# Reading a nanobody interface with a DUF424 protein, one replacement at a time

The starting design was a 113-residue nanobody (VHH), modelled with all three CDR loops against a DUF424 domain-containing protein from unclassified Candidatus Micrarchaeota. No affinities or structures were measured: every pose and outcome here is a computed prediction.

Target sequence: MKTTSARSDDMYLKLHEQGKDRVIALCDRELLGGIFKQGQLCLDLKKHRSFYEGELCTEEEAMPKLEGFASINAVGKKSISFLKKAGLLKGLGILIQGVPHAQVYRVKI

Starting nanobody, numbered sequentially rather than by an antibody scheme: QVQLVESGGGLVQPGRSLRLSCAASGYSVFAYENAWYRQAPGKQRELVASILPAGITIYADSVKGRFTISRDNGKNTVYLQMNSLKPEDTAVYYCNVGGGDYWGQGTQVTVSS

A model of the two together, with the target as the first chain:
Amino acid sequence: MKTTSARSDDMYLKLHEQGKDRVIALCDRELLGGIFKQGQLCLDLKKHRSFYEGELCTEEEAMPKLEGFASINAVGKKSISFLKKAGLLKGLGILIQGVPHAQVYRVKI
Amino acid sequence: QVQLVESGGGLVQPGRSLRLSCAASGYSVFAYENAWYRQAPGKQRELVASILPAGITIYADSVKGRFTISRDNGKNTVYLQMNSLKPEDTAVYYCNVGGGDYWGQGTQVTVSS
Repeated sequence: MKTTSARSDDMYLKLHEQGKDRVIALCDRELLGGIFKQGQLCLDLKKHRSFYEGELCTEEEAMPKLEGFASINAVGKKSISFLKKAGLLKGLGILIQGVPHAQVYRVKI
Repeated sequence: QVQLVESGGGLVQPGRSLRLSCAASGYSVFAYENAWYRQAPGKQRELVASILPAGITIYADSVKGRFTISRDNGKNTVYLQMNSLKPEDTAVYYCNVGGGDYWGQGTQVTVSS
């Protein structure tokens, strides 16, 4: 019997590299393609699909892929929770129509 | 060492355009949020526009539709294209990297008849 928690908890993970810099995009599976607006903020995961739509990963699969990141952009409660468990994020970032969004930097400038 | 050097400011008439540049060194503009702020005399510094690593942009309501933030990752430079300038846009404009407390020295933009 398939449990919904195993697959519903998956995240999209996409690695973007330029030179030495690794920028990682994380997005809860169910949020891709959504558009979320609040005030002057717009989180348009339809327009920015190419930034977020990478491989589907469990937390276990994603953890080693974070090594060496310069920054992580994360969208959704599952992605944010994962980063908090990994010790990379405190709090929830910014809520946009109830969807958390955060930028995490390995080195704070 | 992180350094941000703004350029492109000046005195222009209302309705004209200016393009500001922020030459960044010591970090990659690709990997960090970059922003433009402005400060008019007697006012608090306010966000004008920012661009995230994702390419997502954020604008203050007062400039939306007139200003465009962009970046050239190869030149490690951030731009602010300012169209249809108004006297209310008169301010010192500052480049900022949002992951840190680094600012340029600013460039003056004056919009006057």

CDR1 lay across the target's strands. Its F30 rested on target H16, Q18 and V23, while S28, A31, Y32 and E33 made hydrogen bonds to target D21, S71, V107 and Y105, respectively. In CDR2, P53, A54, I56 and I58 met target Q103, F51, H48 and L41, in that order. Binder V2, Y27, Y32, V97 and Y102 gathered around target I109.

Each round tested one replacement on the running best, initially this starting design.

## CDR2 and CDR3

Round 1 made L52K in CDR2, and the predicted effect was negative. The leucine had only grazed target N73, H101 and Q103, and the lysine found no lasting partner. A long, positively charged side chain may have been a poor match for this polar patch. Binder F30 picked up a contact with target E17, but the starting design remained the running best.

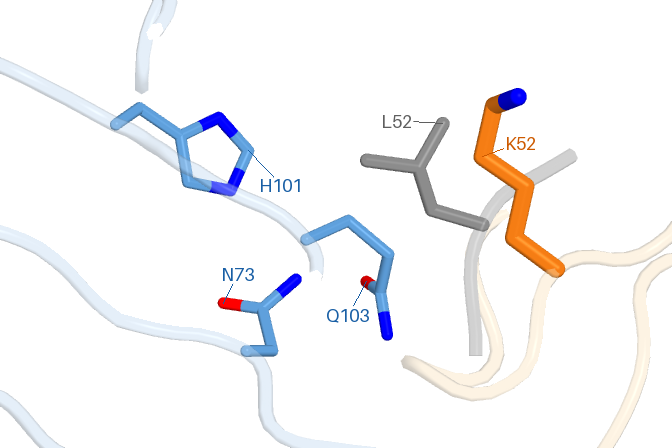
L52K near target N73, H101 and Q103, with the old side chain in gray, the new one in orange and target residues in blue. Dashes in these pictures mark polar contacts in a single prediction; the text counts only contacts that most of the models share.

In round 2, I56F in CDR2 was expected to leave affinity about the same. The isoleucine had leaned on target H48, whereas the phenylalanine also reached L43, D44, Y52 and H101. Touching more of the target did not bring a predicted gain, and the contacts do not show why. The isoleucine stayed.

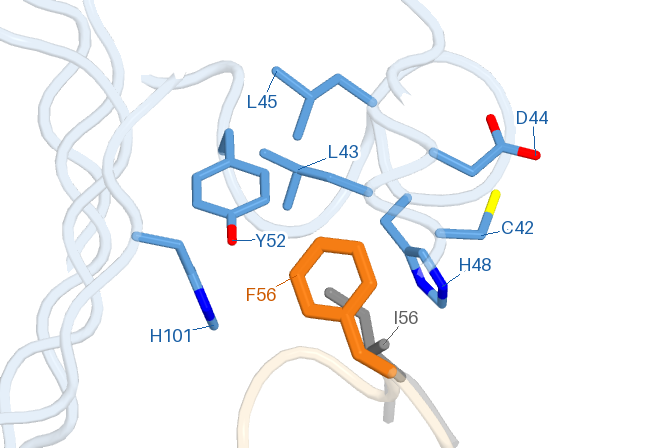
I56F with target L43, D44, H48, Y52 and H101.

Round 3 introduced G98A in CDR3, giving a design that was expected to be a stronger binder. The glycine had made no persistent contact, but the alanine's methyl group settled against target Y105. That small nonpolar contact probably helped, and alanine may also have limited the loop's flexibility. This design became the running best.

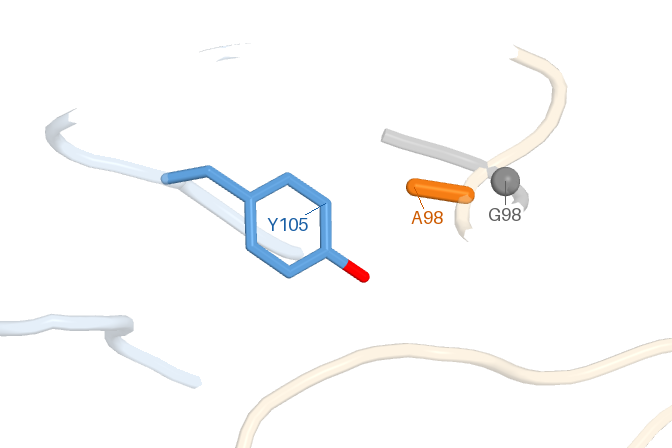
G98A beside target Y105.

## The CDR1 aromatics and the CDR2 turn

Y32M, the CDR1 replacement in round 4, was expected to reduce affinity sharply. The tyrosine had lain against target Y105 and I109 while hydrogen bonding to the backbone of V107. Methionine preserved the nonpolar contacts but lost the bond, suggesting that a greasy side chain alone was not enough here. It was not kept.

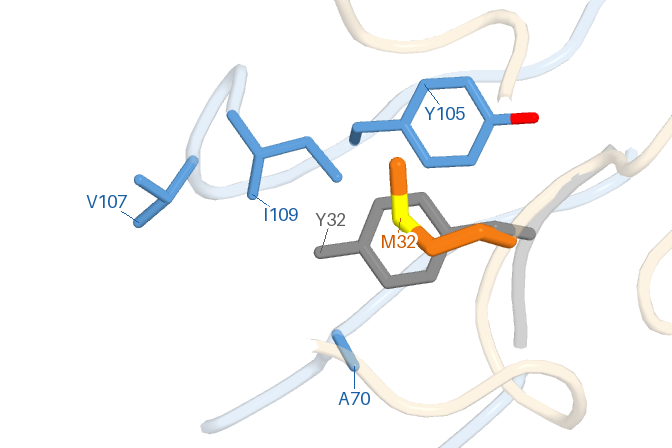
Y32M among target A70, Y105, V107 and I109.

For F30L, tested in CDR1 in round 5, the predicted effect was strongly negative. The phenylalanine had covered target H16, Q18 and V23. With leucine, the complex could not be modelled reliably, so no new contacts could be read. A broad, flat ring plausibly suited this strand surface better than a smaller, branched group, and F30 was retained.

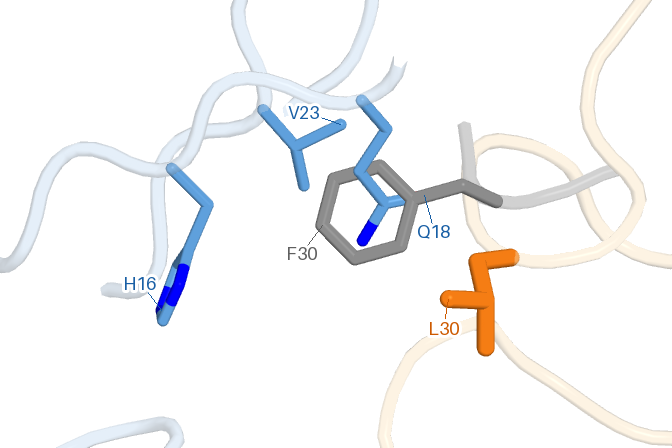
F30L with target H16, Q18 and V23.

Round 6 tried A54N in CDR2, with an essentially neutral predicted effect. The alanine had nestled against target F51 and Y52, with its backbone hydrogen bonded to H48. Asparagine kept all of this, touched target N73 and added a hydrogen bond to Y52. CDR1 gained contacts with target D21 and F51, while binder I56 lost H48. The gains may have been offset by that loss or by the cost of taking an amide out of water. The running best did not change.

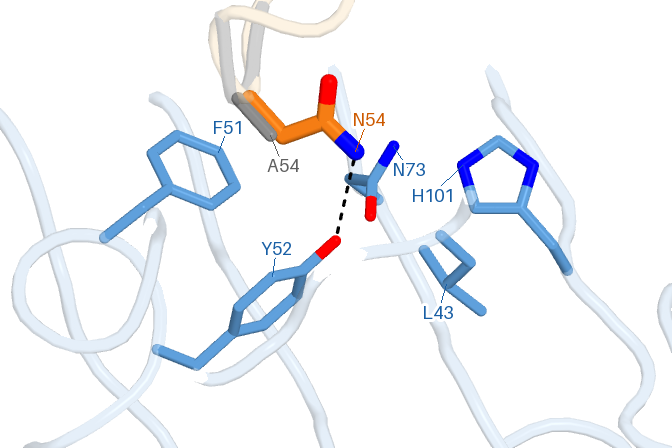
A54N with target L43, F51, Y52, N73 and H101.

With Y32W in round 7, the nanobody was expected to be a much weaker binder. Tryptophan spread over target Y105, V107, K108 and I109 but did not reproduce the tyrosine's hydrogen bond to the V107 backbone. Binder A98 also lost Y105, and I56 traded target H48 for L43 and H101. As with methionine, nonpolar contact apparently could not substitute for tyrosine's shape and hydroxyl group. The variant was set aside.

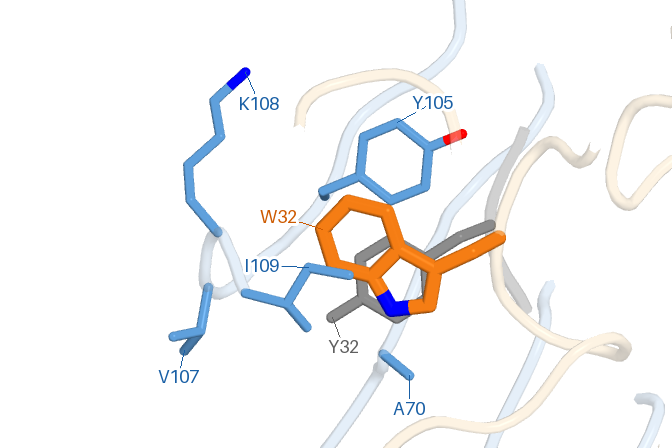
Y32W with target Y105, V107, K108 and I109.

## Around target Q103 and Y105

Round 8 returned to CDR2 with L52D, which was expected to enhance affinity. Where leucine had merely brushed target H101 and Q103, aspartate formed hydrogen bonds to target N73 and Q103. Elsewhere, binder D61 reached target Q40 and P53 lost its contact with Q103. Read alongside the lysine result, this suggested that the patch preferred a short acceptor able to pair with the target's amides. L52D joined G98A in the running best.

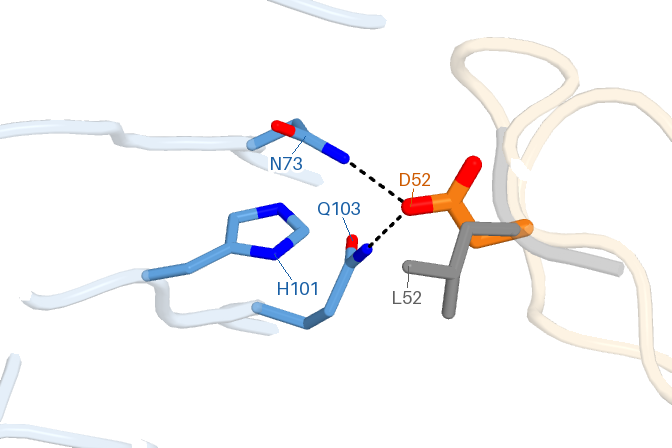
L52D near target N73, H101 and Q103.

The predicted effect of G99L, made in CDR3 in round 9, was strongly negative. The glycine had had no stable partner, and leucine reached target Y105. However, binder Y32 lost its hydrogen bond to V107, V97 lost target I109, and F30 lost target E17. New contacts from S28 to target D21 and from P53 to target F51 evidently did not compensate. The added bulk seemed to disturb how the nanobody sat, so the glycine stayed.

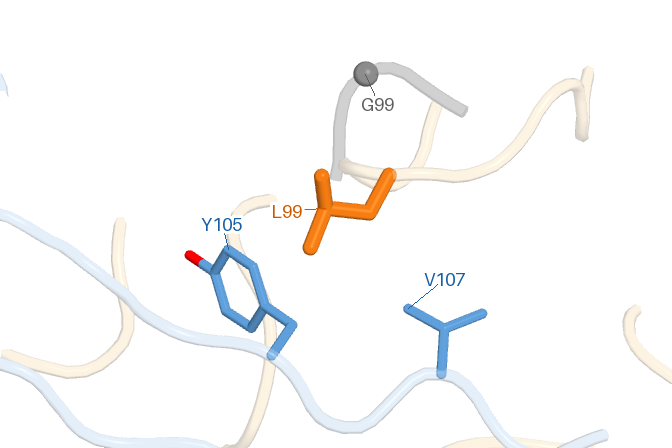
G99L near target Y105 and V107, with the old binder laid onto the new pose.

Round 10 placed F30N in CDR1 and was expected to reduce affinity greatly. In the running best, the ring spanned target H16, E17, Q18, D21 and V23, but the asparagine variant had no trustworthy pose. Although most of those neighbours were polar, a small polar residue fared poorly, just as leucine had. This again pointed to a need for the ring, which was kept.

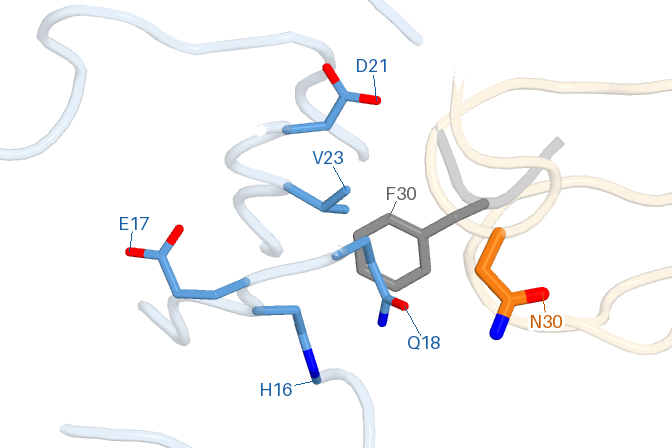
F30N with target H16, E17, Q18, D21 and V23.

E33Y in CDR1 followed in round 11, producing what was expected to be a weaker binder. Both glutamate and tyrosine hydrogen bonded to target Y105 through their own backbone, so the contacts did not explain the decline. The glutamate remained.

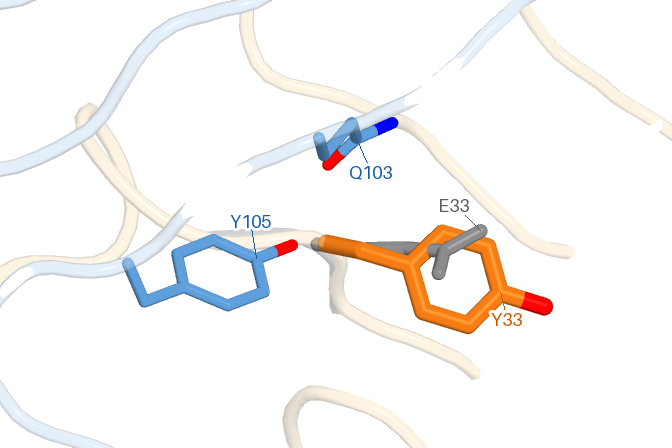
E33Y beside target Q103 and Y105.

In round 12 the replacement was Y32E, and its predicted effect was severely negative. The tyrosine had engaged target Y105, I109 and the V107 backbone, whereas the glutamate variant could not be placed with confidence. A carboxylate offers neither a ring nor, ordinarily, a hydrogen bond donor, and it was probably costly to bury among these largely nonpolar neighbours. The running best was unchanged.

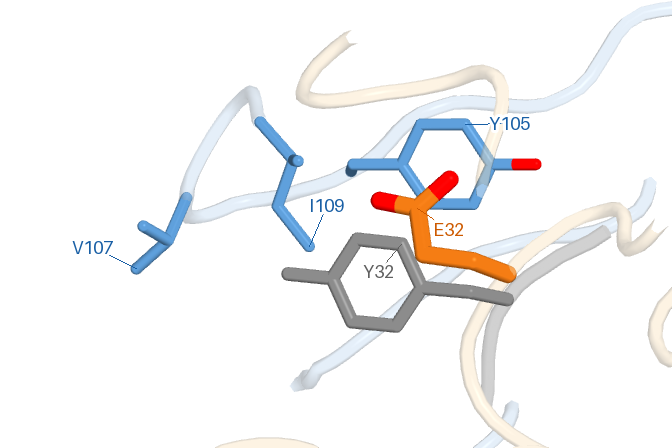
Y32E near target Y105, V107 and I109, with the variant laid onto the earlier design's pose.

## The CDR2 turn and the neighbouring CDR1 contacts

Round 13 tested A54V, which was expected to reduce affinity substantially. Valine touched target H48, F51, Y52 and N73, but the backbone hydrogen bond that alanine had made to H48 was gone. Binder D52 also lost its bond to target N73, while V2 and I58 let go of target I109 and L41. Since asparagine had been tolerated, the trouble may have been valine's branching right next to the backbone. It was not carried forward.

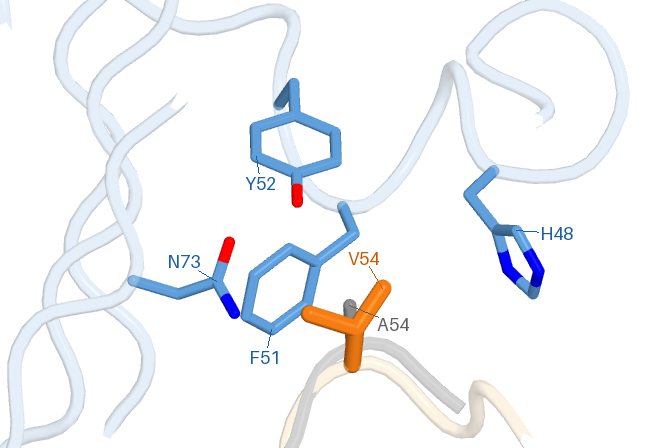
A54V with target H48, F51, Y52 and N73.

The A54W variant of round 14 was expected to be a far weaker binder. No dependable pose emerged to compare with alanine's fit against target F51 and Y52. The likely reading was a confined site, with room for alanine or asparagine but not for a large double ring. The alanine stayed in place.

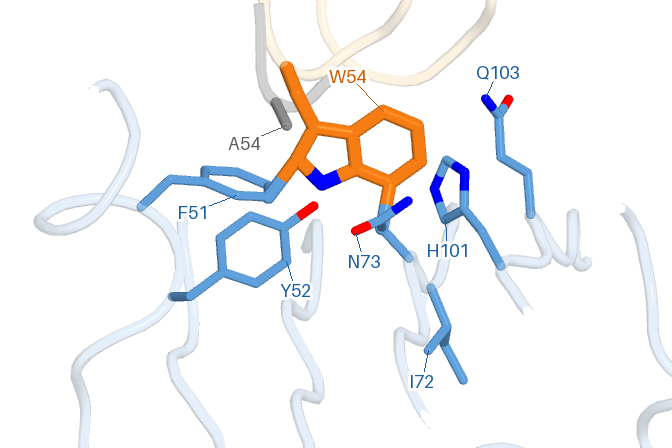
A54W with target F51, Y52, I72, N73, H101 and Q103.

Round 15 brought P53N to CDR2, and the predicted effect was positive. Proline had made only glancing contact with target V23, F51, S71, N73 and Q103. Asparagine fitted against V23, N73 and Q103, hydrogen bonded to S71 and N73, and bonded to Q103 through its backbone. Unlike proline, it has both a side-chain amide and a backbone NH, which probably suited this polar site. Binder I56 gained target Y52, although the bonds from D52 to target Q103 and from A54 to target H48 were lost. The design became the running best.

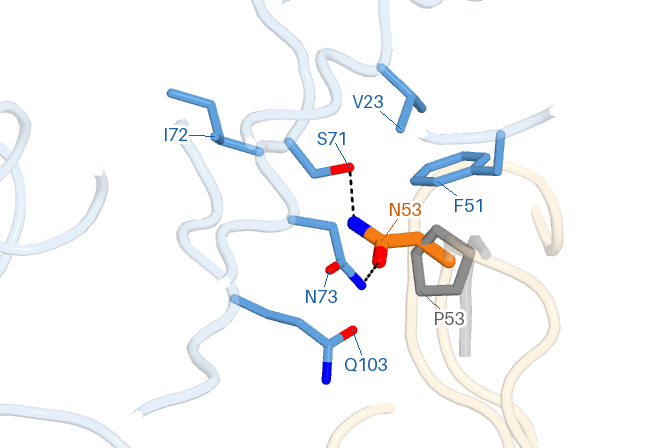
P53N among target V23, F51, S71, N73 and Q103.

Y32D, in round 16, was expected to reduce affinity heavily. Aspartate still touched target Y105 but lost the tyrosine's contact with I109 and its bond to V107. Binder V2 and Y27 also came away from I109, and N53 lost its backbone bond to target Q103, though D52 regained a bond there. The tyrosine thus appeared to help organise the cluster around I109, and it was retained.

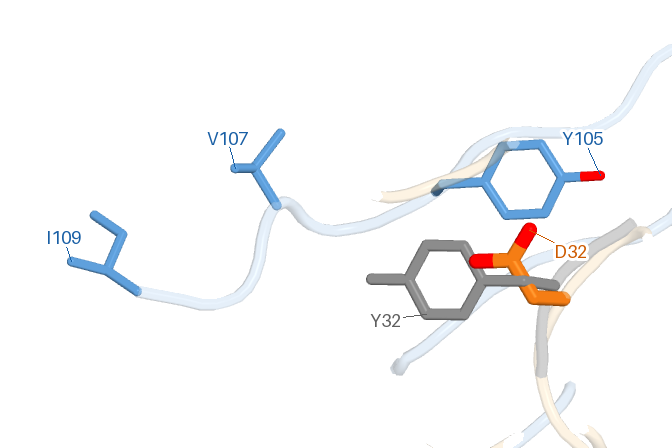
Y32D with target Y105, V107 and I109.

## What the predictions favor on this target

The best design overall combined L52D, P53N and G98A. It had a confidently modelled interface and was expected to be a much stronger binder than the starting nanobody.

Final sequence: QVQLVESGGGLVQPGRSLRLSCAASGYSVFAYENAWYRQAPGKQRELVASIDNAGITIYADSVKGRFTISRDNGKNTVYLQMNSLKPEDTAVYYCNVAGGDYWGQGTQVTVSS

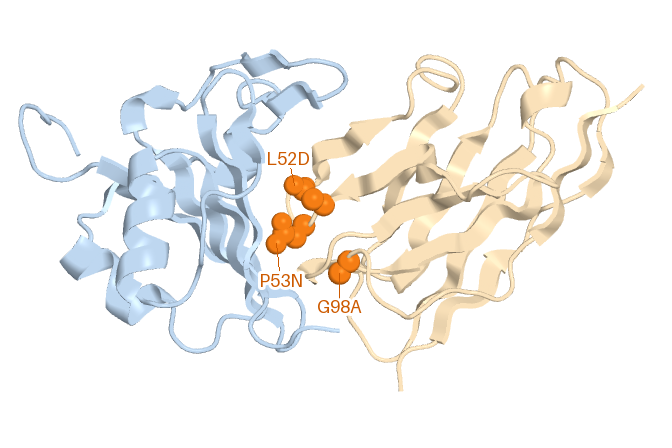
The whole final complex, with the target in pale blue, the binder in pale orange and the side chains that differ from the start as orange spheres.

In CDR1, the predictions favored phenylalanine at binder position 30, covering target H16, Q18, V23 and their neighbours. They also favored tyrosine at 32, lying against target Y105 and I109 and bonding to the V107 backbone. Every alternative tried at either position carried a large predicted penalty. Glutamate was preferred to tyrosine at 33.

In CDR2, the patch around target S71, N73 and Q103 favored short hydrogen-bonding side chains: aspartate at binder position 52, where lysine was unfavorable, and asparagine at 53. Position 54, against target F51 and Y52, accepted alanine or asparagine but not valine or tryptophan. Isoleucine and phenylalanine served about equally at 56.

In CDR3, the predictions favored a small methyl group at 98 against target Y105, and glycine over leucine at 99. The things to avoid were acidic residues at 32, loss of the ring at 30, and added bulk that gained local contact at the expense of existing hydrogen bonds or the nonpolar cluster around target I109.